User: The target is the AsnC/Lrp ligand binding domain-containing transcription regulator from Candidatus Verstraetearchaeota: MVLACVLVFCEPGKFEEVLRNVKELQFVKRAFSVLGRCDVVAEIDAPTLEQVGLTVYEIARIDGVTSTETLVETIM

The starting design is an 84-residue minibinder: SPETFAYELIQQALKTALENGYKAEDLNNGIAKIDSLKKDGKLYLVVTVFILDDNKKPKGIVEVEGVPDGDKHKITKITVEKLN

The two are predicted to dock like this:
């Protein structure tokens, strides 16, 4: 299992729609909105590093997302 | 393909670290950061691998940048910073 934490930055007024779409992704263990540095935080728990990368890609392409920053717990 | 892009940048960063004198055991405790930016409908990625010492402090940083190239991405920048 590979764990990752994604900070999601959204267009103004879009965070609720983005949060809803992020929660529907297969390997997103949980997601929630925050006030501060970013708008949404997502926790990824996936079988492989490739699936973590795919999930980050899927988050980044959600309408209303402007950028993401992801920390991956393990790279080997 | 776009679905493997982040993974491919991570693999390039690990390869670069080994080529620059880091050992495989250094990489087992390494962490990665994947930054994405969506601009004009295109997705740009930067992968940063932090090679950690026994106190969880970075002792090396490898950065790999990918940009759109048609339907694919290409690696355009690789940097290595050795920290003492």
């Amino acid at each position: 299992m590979v764990l990752a934490c994604v900070l999601v930055f959204c267009e103004p007024g879009k965070f609720e729609e983005v949060l809803r779409n992020v929660k529907e992704l297969q390997f997103v263990k949980r997601a929630f909105s925050v006030l501060g540095r970013c708008d949404v935080v997502a926790e990824i728990d996936a079988p492989t590093l490739e699936q973590v990368g795919l999930t980050v890609y899927e988050i980044a392409r959600i309408d209303g997302v402007t950028s993401t920053e992801t920390l991956v717990e393990t790279i080997m | 393909s776009p679905e493997t892009f982040a993974y491919e940048l991570i693999q390039q960063a690990l390869k670069t670290a080994l080529e620059n004198g880091y050992k495989a055991e250094d990489l087992n405790n390494g962490i990665a950061k994947i930054d994405s930016l969506k601009k004009d409908g295109k997705l740009y990625l930067v992968v940063t691998v932090f090679i950690l010492d026994d106190n969880k402090k970075p002792k090396g940083i490898v950065e790999v940048e990918g940009v759109p190239d048609g339907d694919k991405h290409k690696i355009t920048k690789i940097t290595v910073e050795k920290l003492n």

Where does it sit?

Advisor: The binder's first strand pairs with a target strand, with backbone hydrogen bonds from A32, I34, S36 and K38 to target V72, T70, T68 and T66. Its first helix lies against target L49, E50, G53 and Y57, also helical. All structures and binding effects here are computed, not measured.

User: With that as the baseline, what is the expected outcome of K38→H?

Advisor: Probably unchanged binding, so K38 stays. The lysine hydrogen-bonds to the backbone of target A60, I62 and V65. Histidine reaches only A60 among these, but keeps the strand pairing with target T66 and rests against it.

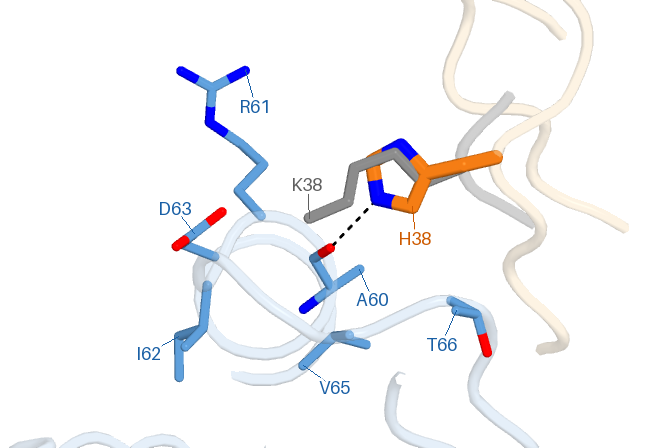
K38→H beside target A60, I62, V65 and T66, with the old side chain gray, the new one orange and target residues blue. Here and below, any dashes link polar atoms that lie close in one sampled model; the text goes by what most predictions agree on, which may be fewer bonds.

User: Is the mutant with L14→F and I34→V predicted to strengthen or weaken binding?

Advisor: Predicted to weaken it greatly. In the first helix, F14 loses leucine's contact with target I75. V34 trades target V72 for G53 and V56, the pose shifts, and the binder helix loses its packing against target L49. Neither substitution can be blamed alone.

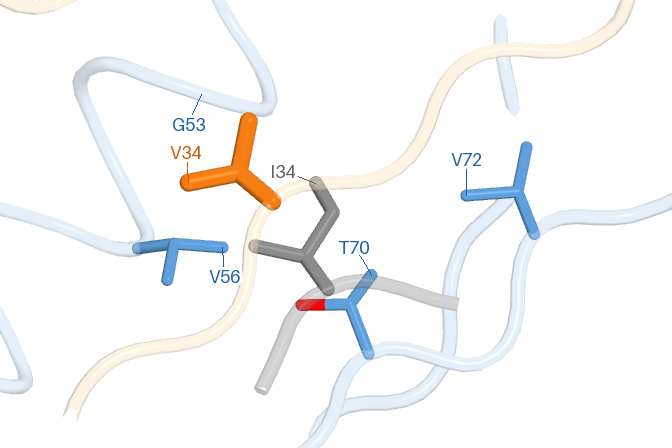
I34→V with target G53, V56, T70 and V72.

User: Briefly, how does K33→D change binding?

Advisor: It erodes predicted binding. This first-strand lysine forms a salt bridge with target E69, whereas aspartate only grazes target T70 and L71. Losing that charge pairing plausibly contributes.

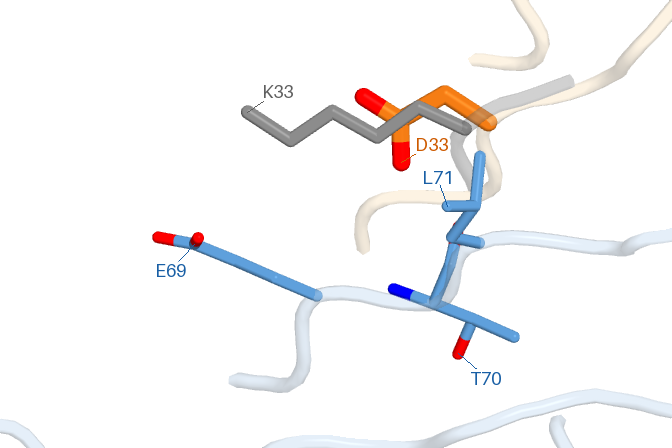
K33→D with target E69, T70 and L71.

User: Give me a call on E3→F with I10→M: keep, cut, or indifferent?

Advisor: Cut; modelled binding worsens. Both lie in the first helix. F3 gains packing against target L54, but M10 only brushes target L49, where isoleucine sits snugly. That loss may outweigh the gain, though the effects are not separated.

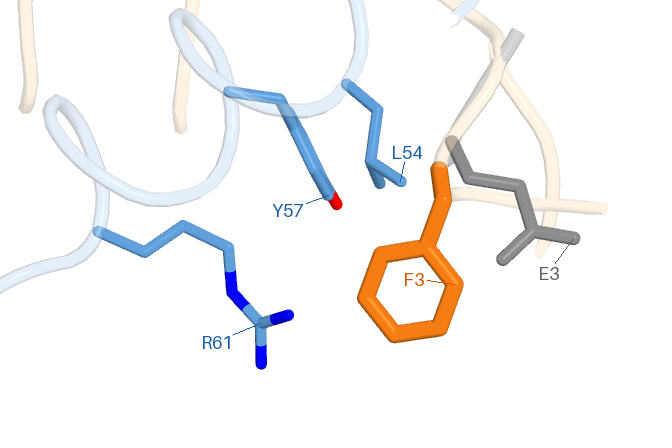
E3→F with target L54, Y57 and R61.

User: Is K38→T deleterious to binding?

Advisor: No, it is predicted to be neutral, and the baseline stands. Like histidine, threonine retains bonds to target A60 and T66, suggesting that lysine's reach to target I62 and V65 is dispensable.

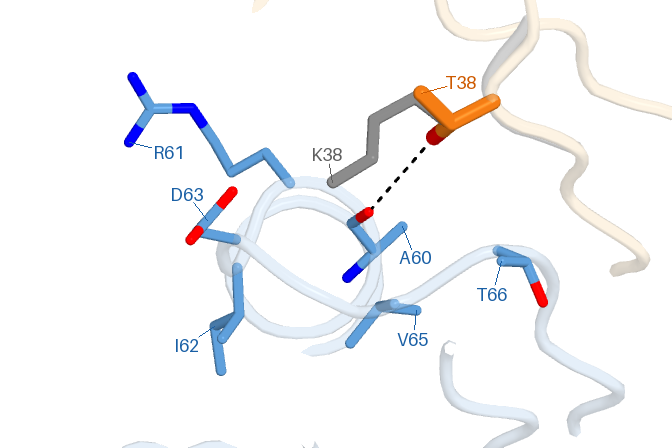
K38→T with target A60, I62, V65 and T66.

User: Would the K38→F mutant be a stronger or weaker candidate?

Advisor: Weaker, by prediction. Phenylalanine loses the position's hydrogen bonds, including those to target A60 and T66 that histidine and threonine preserve. A bulky nonpolar ring seems ill suited to these backbone groups.

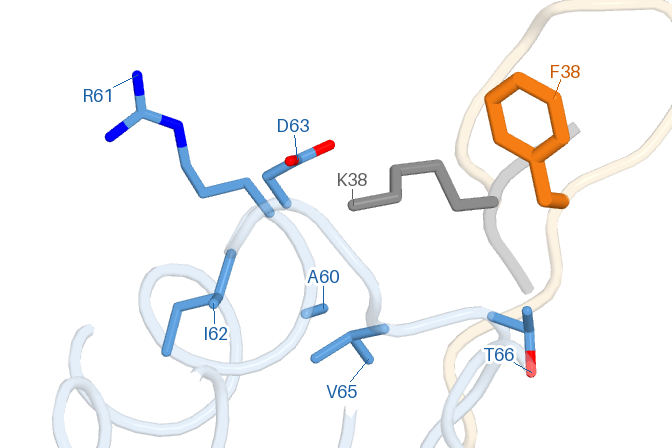
K38→F with target A60, I62, V65 and T66.

User: What should I expect from G30→I with L37→Q?

Advisor: Predicted binding stays about level, so neither is retained. In a binder loop, I30 gains a backbone hydrogen bond to target T74, while binder L14 loses target I75. Strand position 37 only skims target T66 and S67 with either side chain.

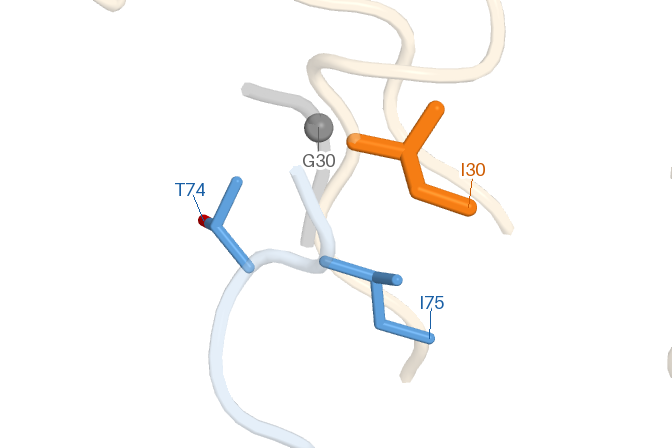
G30→I with target T74 and I75.

User: Does I34→N strengthen or weaken binding?

Advisor: It is predicted to weaken it sharply. Isoleucine pairs with target T70 and lies against V72; with asparagine, the binder cannot be placed reliably. There are no new contacts to interpret, but a polar amide probably suits this hydrophobic spot poorly.

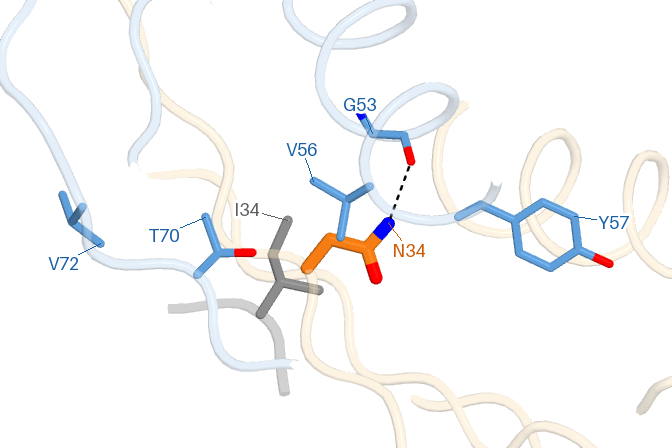
I34→N with target V56, T70 and V72.

User: What does A32→I do?

Advisor: It boosts predicted binding, and this mutant becomes the baseline. I32 keeps alanine's backbone bond and packing with target V72 and also reaches target L49. The larger hydrophobic side chain plausibly fills space between the target's strand and helix. Nearby, binder N28 gains target M76, while binder L14 loses target I75.

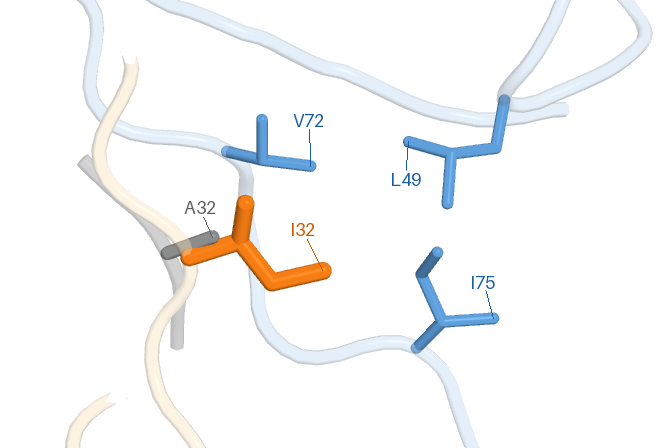
A32→I with target L49, V72 and I75.

User: Keep, cut, or indifferent on N28→Q with I34→Q?

Advisor: Cut; computed binding is far worse. In the baseline, second-helix N28 touches target M76 and I34 touches target V56, but the mutant has no dependable pose. Another amide at 34 is the likely culprit, although N28→Q may contribute.

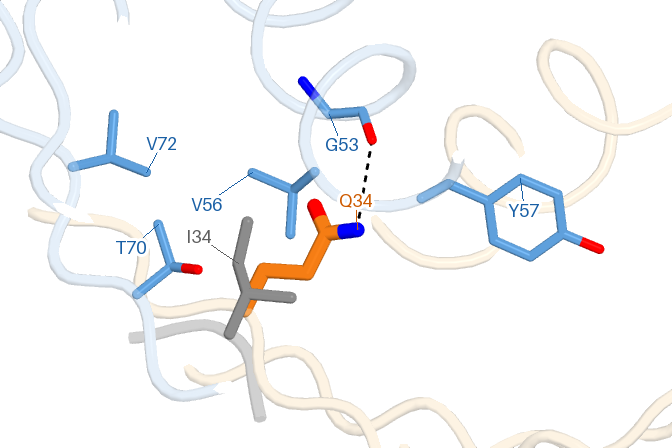
I34→Q with target V56, T70 and V72.

User: Is A6→L deleterious?

Advisor: Yes, severely so in the prediction. Both side chains face target G53 from the first helix, but with leucine, binder Y7 loses target L49 and E50, and binder I32 loses its packing against target V72. Glycine allows helices to approach closely, and leucine probably wedges them apart.

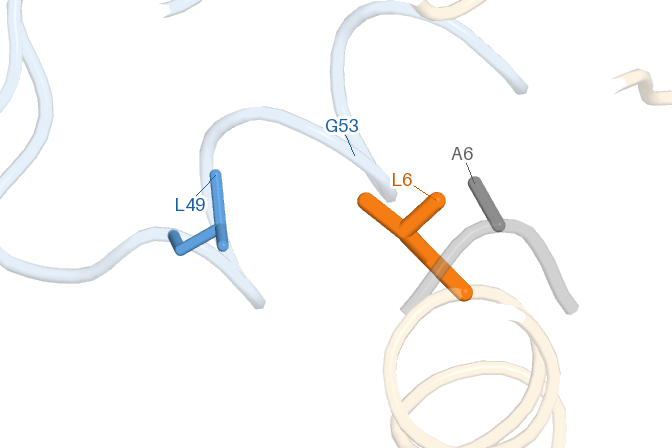
A6→L with target L49 and G53.

User: Would N28→K make a stronger or weaker candidate?

Advisor: Neither; it is modelled as equivalent, so N28 stays. Lysine gives up target M76 and only grazes I75, suggesting that this peripheral contact matters little.

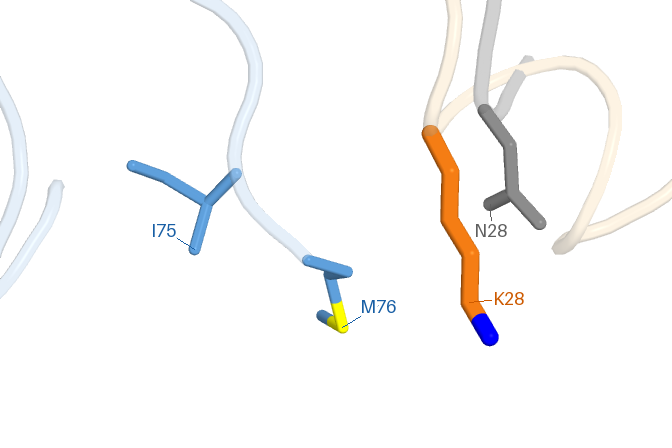
N28→K with target I75 and M76.

User: What is the expected outcome of P2→I?

Advisor: Probably unchanged binding, leaving the baseline as is. At the start of the first helix, proline and isoleucine both offer nonpolar surface to the ring of target Y57, apparently to similar effect.

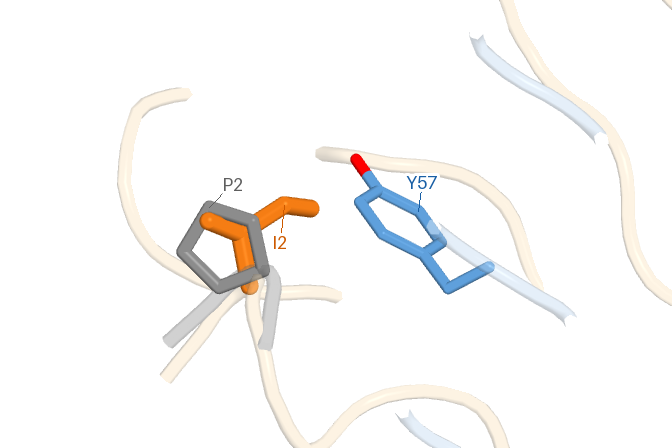
P2→I with target Y57.

User: Is E3→S with P68→V predicted to strengthen or weaken binding?

Advisor: Predicted to strengthen it greatly, and both join the baseline. Binder position 3 switches from target L54 to Y57, which binder P2 releases. V68, in the binder's third strand, lightly touches target Y57 and R61, where proline has no steady contact, and binder L43 gains R61. Packing around this target helix may improve, but neither substitution is tested alone.

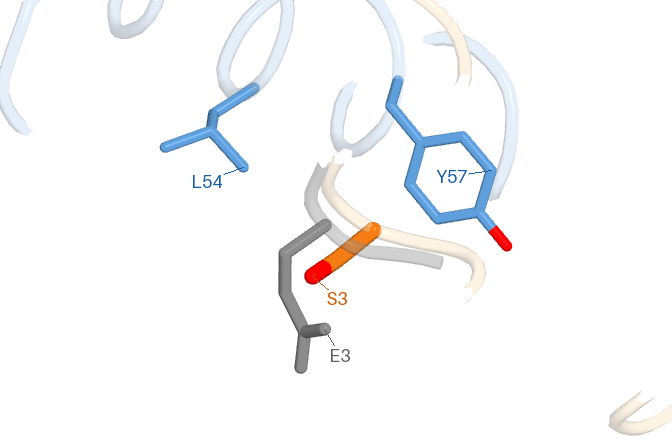
E3→S with target L54 and Y57.

User: How does T4→K with D35→K change binding?

Advisor: It leaves predicted binding as is, so neither is adopted. First-helix K4 only skims target E50 and L54. In the first strand, K35 replaces a like-charge approach to target E69 with packing, while binder K33 loses target L71. The contacts do not clearly explain why removing the repulsion brings no gain.

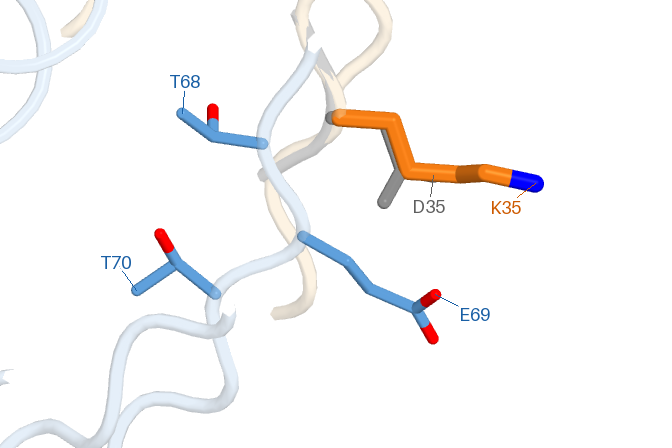
D35→K with target T68, E69 and T70.

User: Your call on I34→Y: keep, cut, or indifferent?

Advisor: Cut; predicted binding falls steeply. Tyrosine preserves the packing against target V56 and pairing with T70, though binder L43 loses target R61. These contacts hardly account for so large a drop; the ring may be too bulky.

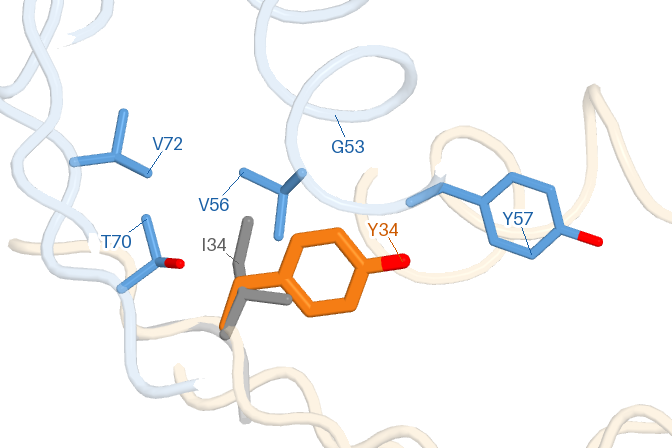
I34→Y with target G53, V56, Y57 and T70.

User: Which design ranks best overall?

Advisor: The mutant carrying E3→S, A32→I and P68→V, predicted to bind far better than the start, with a confidently modelled interface: SPSTFAYELIQQALKTALENGYKAEDLNNGIIKIDSLKKDGKLYLVVTVFILDDNKKPKGIVEVEGVVDGDKHKITKITVEKLN

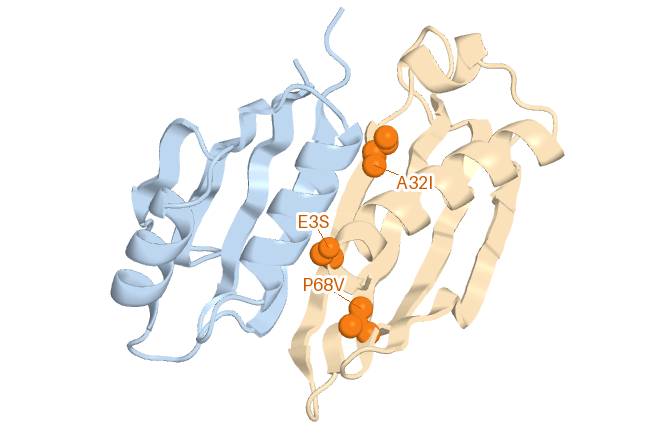
The whole final complex, with the target pale blue, the binder pale orange and the side chains from E3→S, A32→I and P68→V as orange spheres.

User: What does this target want from a binder?

Advisor: The predictions favor a strand paired through binder positions 32, 34, 36 and 38, backed by hydrophobic packing against the target helix. They prefer isoleucine at both 32 and 34, near target V72 and V56, and lysine over aspartate at 33. Position 38 accepts side chains capable of hydrogen bonding: lysine, histidine or threonine.

On the binder helix, they favor a small alanine at 6 opposite target G53, with Y7 and I10 covering target L49. Binder S3 and V68 are favored as a pair, joining L43 around target Y57 and R61.

They argue against bulk at 6, phenylalanine at 38, and polar or aromatic replacements at 34, where even valine fares badly when combined with L14→F.